# Tuning a minibinder against the Veg protein

How can a small protein grip a site that mixes an open β-strand edge, a modest hydrophobic patch and charges of both signs? Backbone groups need hydrogen-bond partners, nonpolar side chains need cover, and charges are costly to bury unpaired. That was the problem posed by the Veg protein from Bacillota.

Target sequence: MANNIVNIRQELSEQVGKEVKLTAYESRNRVVEHTGVLSNTYPSIFVIDLDSERDSVDRVSYSYIDVLTGSVELKFN

Starting 74-residue minibinder: EEEIELVLNVDDKEDVMEELHVALHRRFGAFSVRFVNDDAGQFIFFSGDYKYEVDYEYVGGTLYVRVVRIEEDQ

Folding the sequences together gives this model.
């Protein structure tokens, strides 16, 4: 389990291209799940390409800070 | 309902997603950013008791962002 931002970023950078299930615990008891591919890691955020029923590929970004706090959970296949 | 405009210099188009997310996080506490097109798009996010509607456009090295903050109904 990573316990700082640098370790989280490093671990995620090694998983680029892999399918991921992301669970986000948003404010006001809102829980969101996404399934997609981890497509990029940037210095402060990472990006998931979502599976979409639409013709376009939606992308969503989350911060490494939210992974550190447990507000975002990732599960790779 | 509140409307706020941000104007950001982003020299590299590849940094637009990160610069947008960081700016929205810093200013409004954005948890996630949805990004369909590098040049322009729109999405919503929720933070605290508010819903935020975002429109953005990247033109000539400048990222223009318009944010409308709406008190969320229960």
């Amino acid at each position: 389990m990573a316990n700082n931002i640098v370790n989280i970023r490093q671990e995620l950078s090694e998983q680029v291209g892999k399918e991921v299930k992301l669970t986000a615990y948003e404010s006001r008891n809102r829980v969101v799940e996404h399934t997609g591919v981890l497509s990029n890691t940037y210095p402060s955020i990472f990006v998931i390409d979502l599976d979409s029923e639409r013709d376009s590929v939606d992308r969503v970004s989350y911060s490494y800070i939210d992974v550190l706090t447990g507000s975002v959970e990732l599960k790779f296949n | 309902e509140e409307e706020i405009e941000l104007v950001l210099n982003v020299d590299d188009k590849e940094d637009v997603m990160e610069e947008l997310h960081v700016a929205l996080h810093r200013r409004f506490g954005a948890f996630s950013v949805r990004f369909v097109n590098d040049d322009a798009g729109q999405f919503i996010f929720f933070s605290g008791d508010y819903k935020y509607e975002v429109d953005y456009e990247y033109v000539g090295g400048t990222l223009y962002v318009r944010v409308v903050r709406i008190e969320e109904d229960q």

Every structure and effect on binding described here was computed rather than measured.

In the starting model, the binder's second strand paired with target residues R59 to S61, while its first helix lay against target Y42 to V47. Each variant was made from, and compared with, the best design so far, called the working design.

## 1. Positions 21 and 46

The first variant changed H to Y at position 21 and F to P at position 46. Binder H21, in the first helix, rested against target I45, S61 and Y62 and hydrogen-bonded to S61. F46, in the third strand, touched target R30.

The pair was predicted to be strongly deleterious, leaving no reliable binding pose. Tyrosine may have crowded the interface, or proline, which lacks a backbone NH, may have disrupted the strand.

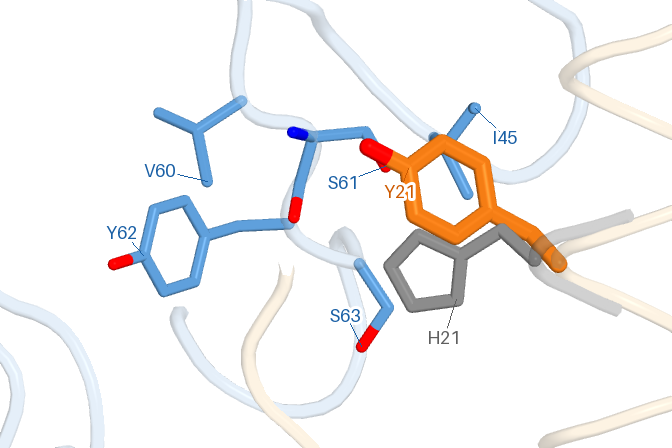
H to Y at position 21, overlaid on the working design's pose, with the old side chain gray, the new one orange, and target I45, V60, S61, Y62 and S63 blue. Here and below, any dashes link polar atoms that lie close in one sampled model; the text follows the consensus of the predictions, so the two can differ.

## 2. Positions 21 and 33

Next came H to T at position 21 and V to I at position 33. Both original residues hydrogen-bonded to target S61, with V33 doing so through the backbone of the second strand.

The predicted effect was severely deleterious, and the binder could not be placed with confidence. Threonine was perhaps too short to replace histidine, although the bulkier isoleucine could also have contributed.

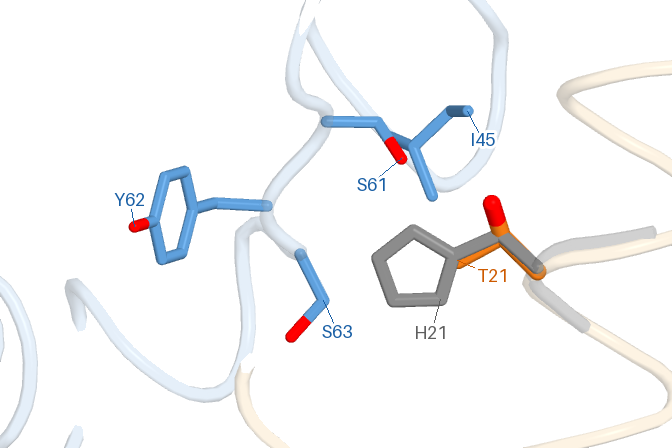
H to T at position 21, overlaid near target I45, S61, Y62 and S63.

## 3. Positions 35 and 48

This variant combined F to Q at position 35 with G to Y at position 48. Binder F35, in the second strand, paired its backbone with target R59 and also leaned on that residue. Loop residue G48 only grazed target S27 and R28.

Together they were predicted to be highly deleterious. No dependable pose emerged, so contacts could not explain why. Replacing a flexible loop glycine may have strained the fold.

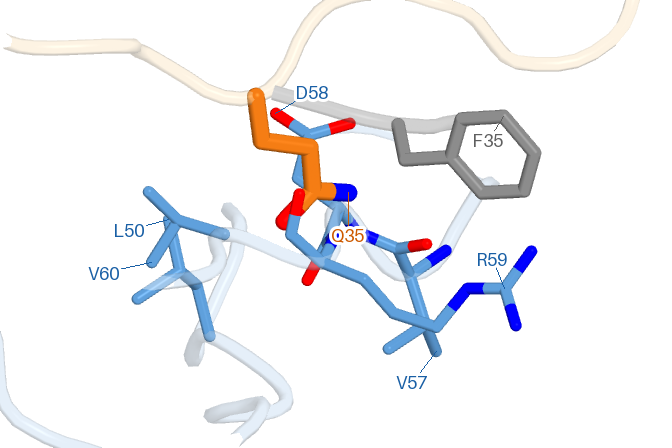
F to Q at position 35, overlaid near target L50 and V57 to V60.

## 4. Positions 36 and 48

Two loops were mutated, with V to L at position 36 and G to Q at position 48. V36 had only fringe contact with target S56, D58 and R59, as did G48 with target S27 and R28.

The prediction was strongly deleterious, with no trustworthy pose. Both variants lacking G48 had fared badly, suggesting a structural role for it, but neither changed it alone.

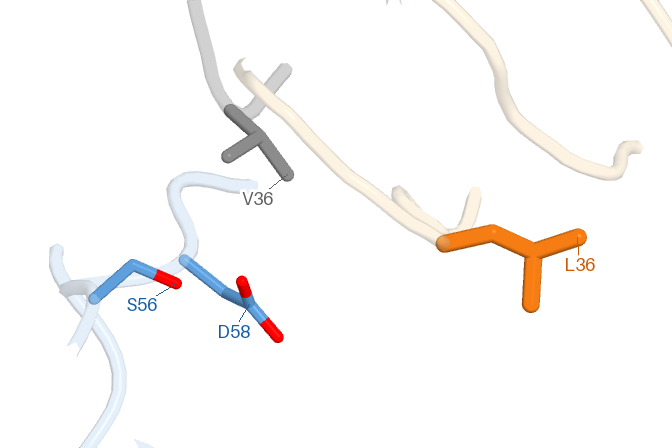
V to L at position 36, overlaid near target S56 and D58.

## 5. Positions 31 and 46

Here the mutations were F to Y at position 31 and F to K at position 46. Loop residue F31 nestled among target A24, E26, Y62, D66, S71 and V72, and F46 lay against target R30.

The combination was predicted to be roughly neutral and was not kept. Binder Y31 retained only target E26, while K46 still touched R30. The broad packing of F31 was apparently worth less than it looked, unless the lysine offset its loss.

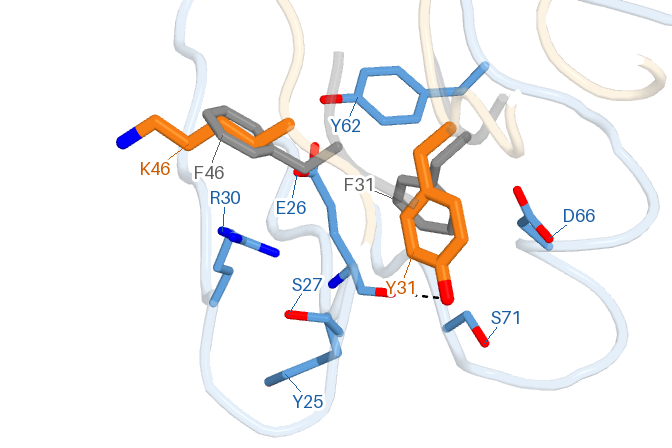
F to Y at position 31 and F to K at position 46, near target E26, R30, Y62, D66 and S71.

## 6. Positions 21 and 34

Two acids were introduced, H to E at position 21 and R to D at position 34. H21 covered target I45, S61 and Y62, and R34, in the second strand, formed a salt bridge with target D58.

This was predicted to be severely deleterious, and no convincing complex formed. Aspartate may have repelled target D58, and glutamate would probably be costly to bury beside I45.

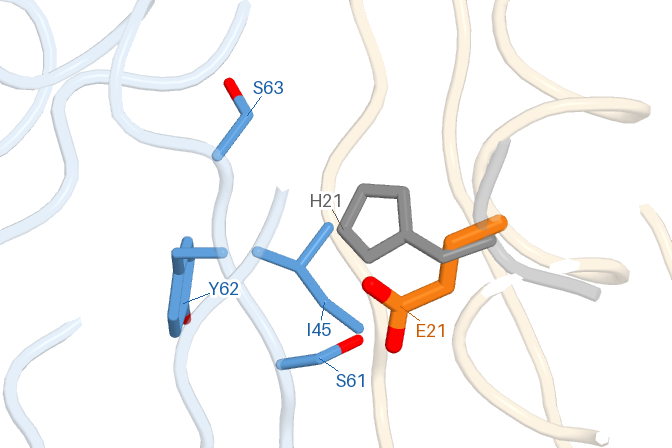
H to E at position 21, overlaid near target I45, S61, Y62 and S63.

## 7. Positions 31 and 36

This variant paired F to L at position 31 with V to K at position 36. F31 occupied the patch around target Y62 and D66, while V36 hardly reached target D58 and its neighbours.

The pair was predicted to be strongly beneficial and became the working design. L31 touched target Y25, E26, D66 and S71, and K36 formed a salt bridge with D58. Binder H25 gained a hydrogen bond to target D66 and binder R34 reached V60, though F35 stopped leaning on R59. The new charge pair plausibly helped, and the smaller leucine may have made room for H25, but the two effects were not separated.

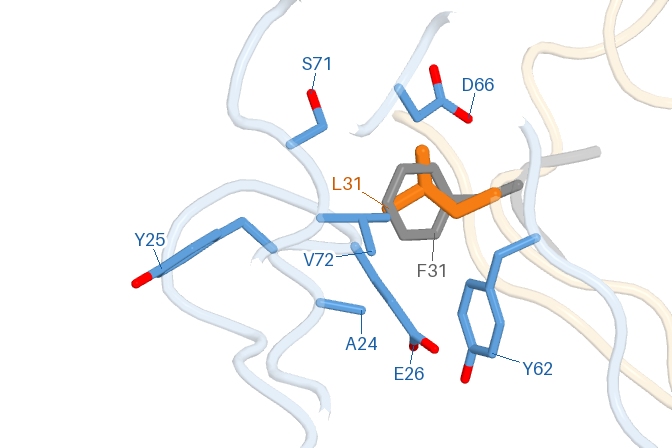
F to L at position 31, near target A24, Y25, E26, Y62, D66, S71 and V72.

## 8. Positions 18 and 72

The next mutations were E to Y at position 18 and E to G at position 72. From the first helix, E18 contacted target P43, S44 and I45, hydrogen-bonding to both the backbone and side chain of S44. E72, near the C-terminus, formed a salt bridge with target R30.

A large deleterious effect was predicted. Y18 lay against target Y42 and I45 without the hydrogen bonds, and G72 made no lasting contact. Binder H25 also lost its bond to target D66. Aromatic packing apparently could not repay these polar losses.

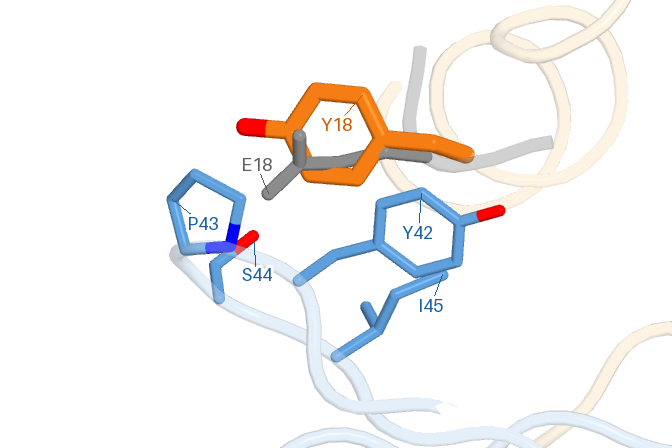
E to Y at position 18, near target Y42, P43, S44 and I45.

## 9. Positions 49 and 72

This variant carried D to N at position 49 and E to D at position 72. Both loop residues formed salt bridges, D49 with target R28 and E72 with target R30.

The changes were predicted to be beneficial, and both joined the working design. D72 kept the bridge to R30, whereas N49 had no stable target partner. The contacts did not explain the gain, but the R28 bridge was evidently dispensable.

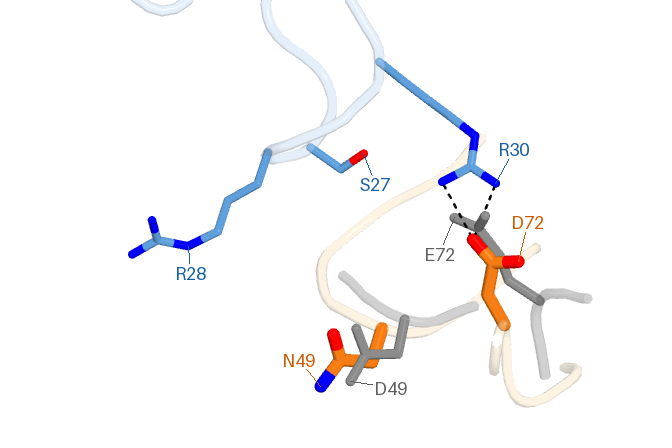
D to N at position 49 and E to D at position 72, near target S27, R28 and R30.

## 10. Positions 31 and 36

L to F at position 31 was combined with K to E at position 36. In the working design, L31 touched target E26 and D66, and K36 paired with target D58.

The variant was predicted to be strongly deleterious. F31 regained its original broad contacts, but binder H25 lost its bond to target D66, and E36 merely brushed target V57. Replacing attraction to D58 with repulsion was a likely cause, though phenylalanine may have shared the blame.

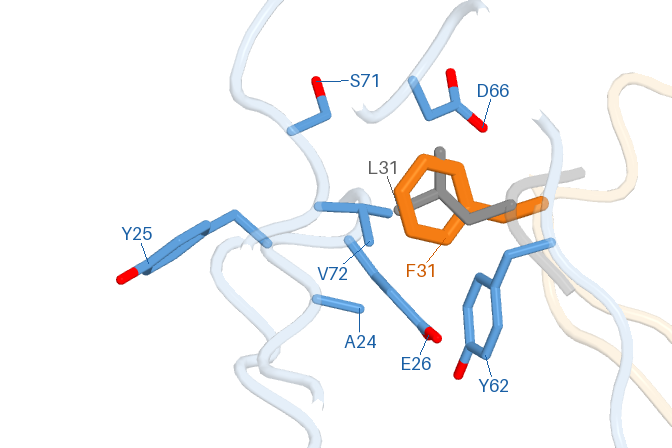
L to F at position 31, near target A24, Y25, E26, Y62, D66, S71 and V72.

## 11. Positions 32 and 47

Two serines were replaced, S to N at position 32 and S to N at position 47. Loop residue S32 sat against target Y62, while S47, in the third strand, had no consistent target contact.

The predicted result was deleterious, even though N32 kept target Y62, added V60 and hydrogen-bonded to E26. N47 only skimmed E26. These contacts gave no clear reason, although the cost of stripping water from an amide was one possibility.

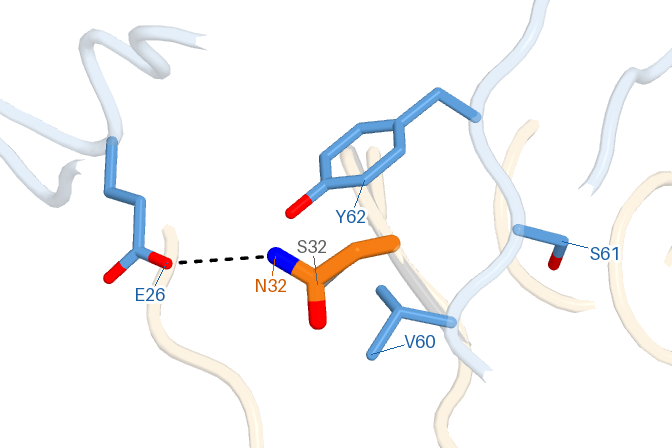
S to N at position 32, near target E26, V60, S61 and Y62.

## 12. Positions 33 and 34

Adjacent strand residues changed, V to Y at position 33 and R to K at position 34. V33 paired with the backbone of target S61, and R34 bridged to target D58 while resting on V60.

This was predicted to be severely deleterious, with no credible pose. Since lysine preserved the charge, tyrosine's bulk seemed the likelier culprit, but arginine's reach and shape may also have mattered.

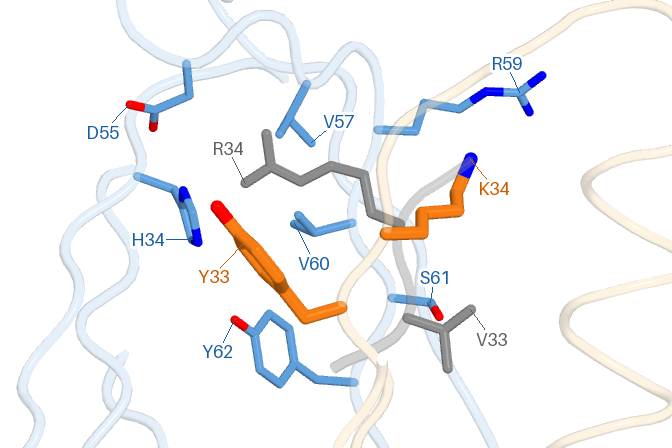
V to Y at position 33 and R to K at position 34, near target H34, D55, V57 and R59 to Y62.

## 13. Positions 31 and 36

Here L to F at position 31 came with K to D at position 36. The leucine had touched target E26 and D66, and the lysine had bridged to target D58.

A strongly deleterious outcome was predicted. F31 contacted target E26, D66, S71 and V72, while D36 scarcely met D58. As in variant 10, this fitted a preference for positive charge at position 36, with phenylalanine again confounding the comparison.

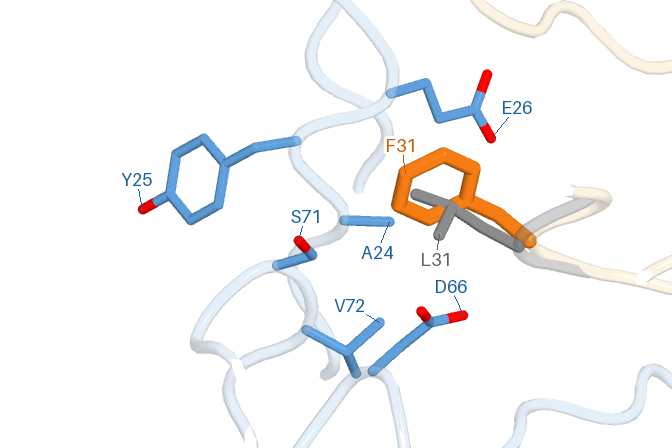
L to F at position 31, near target A24, Y25, E26, D66, S71 and V72.

## 14. Positions 18 and 37

The mutations were E to L at position 18 and N to D at position 37. E18 hydrogen-bonded to target S44 between P43 and I45, and loop residue N37 lightly touched target V57 and R59.

The pair was predicted to be deleterious. L18 kept only target I45, and D37 made no persistent contact. Binder M17 gained target V60 and S61, and binder Q74 gained a backbone hydrogen bond to R28, but these probably could not offset losing S44.

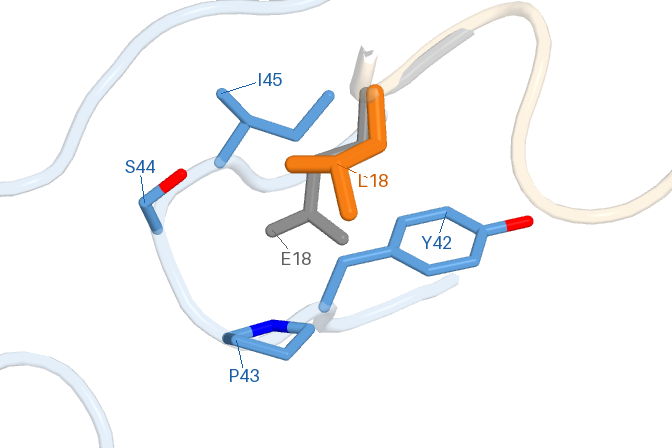
E to L at position 18, near target Y42, P43, S44 and I45.

## 15. Positions 34 and 36

This variant introduced R to Y at position 34 and K to Y at position 36. Both original residues formed salt bridges with target D58, and R34 also touched V60.

The prediction was deleterious. Binder Y34 hydrogen-bonded to target E26 and H34 and lay against H34, V57 and V60, while Y36 met target S56 and V57. Binder S32 gained hydrogen bonds too. Charge pairing with D58 seemed to be worth more than all these additions.

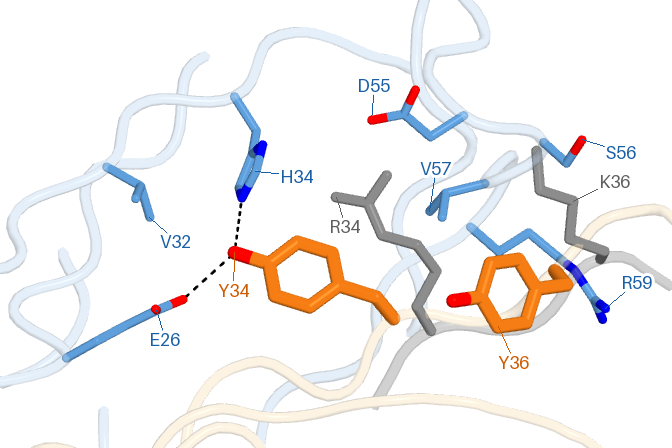
R to Y at position 34 and K to Y at position 36, near target E26, H34, S56, V57 and R59.

## 16. Positions 18 and 33

E to L at position 18 was paired with V to Q at position 33. E18 hydrogen-bonded to target S44, and V33 to the backbone of target S61.

The combination was predicted to be highly deleterious, and the pose became uncertain. Variant 14 had kept a pose with the same leucine, which cast suspicion on glutamine. It favors strands less than β-branched valine and may have loosened the pairing.

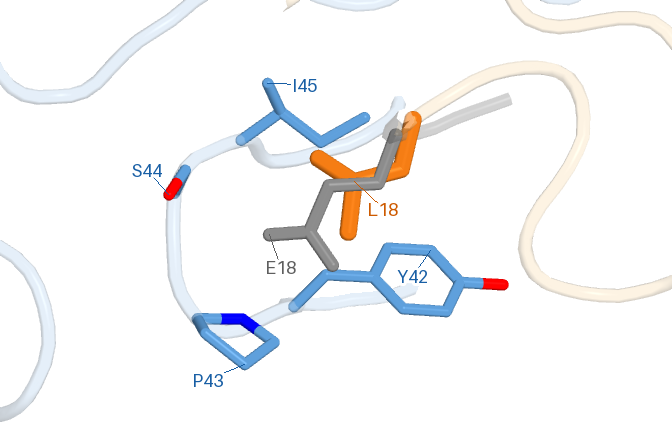
E to L at position 18, overlaid near target Y42, P43, S44 and I45.

## 17. Position 35

This variant made a single mutation, F to M at position 35. In the working design, F35 engaged target R59 only through backbone pairing.

The mutation was predicted to be beneficial and was kept. M35 preserved the pairing, and binder M17 gained contact with target V60 and S61. Flexible methionine may have let the helix settle closer to the target strand.

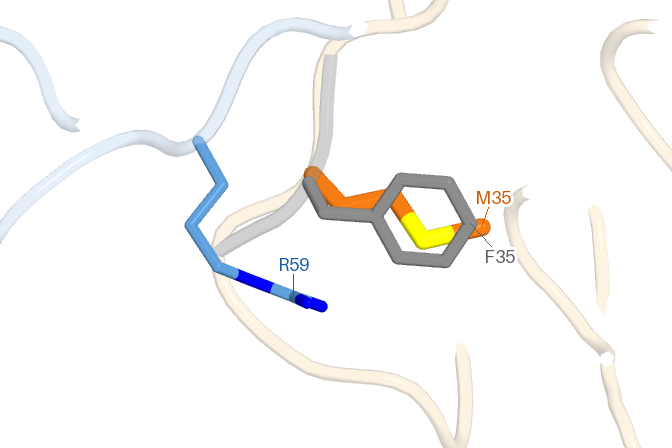
F to M at position 35, beside target R59.

## What this target wants from a binder

Variant 17 was the best design overall, and its predicted binding was far better than that of the start. It carried L31, M35, K36, N49 and D72.

Final sequence: EEEIELVLNVDDKEDVMEELHVALHRRFGALSVRMKNDDAGQFIFFSGNYKYEVDYEYVGGTLYVRVVRIEDDQ

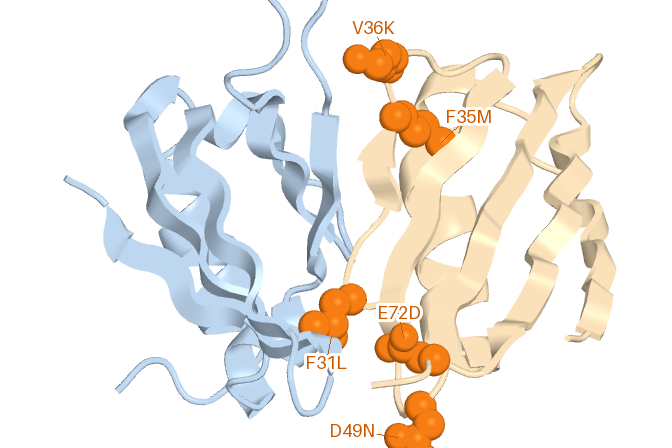
The final complex, with the target pale blue, the binder pale orange, and side chains that differ from the start as orange spheres.

The predictions favored a binder strand paired with target S61 and R59, using a compact valine at position 33 and methionine at 35. Basic side chains at 34 and 36 suited target D58, while acids at 38 and 72 met target R59 and R30. In the binder helix, M17 supplied nonpolar packing, and E18, H21 and H25 hydrogen-bonded to target S44, S61 and D66, respectively. Leucine at 31 and a small serine at 32 completed the favored interface.

The predictions disfavored acids facing target D58, hydrophobic replacements for binder E18, proline in the third strand, and every variant that replaced binder H21, V33 or G48. Only the mutation at position 35 was tested alone, so the other preferences remained inferences. Overall, the models favored preserved backbone pairing and well-placed polar partners over simply adding contacts.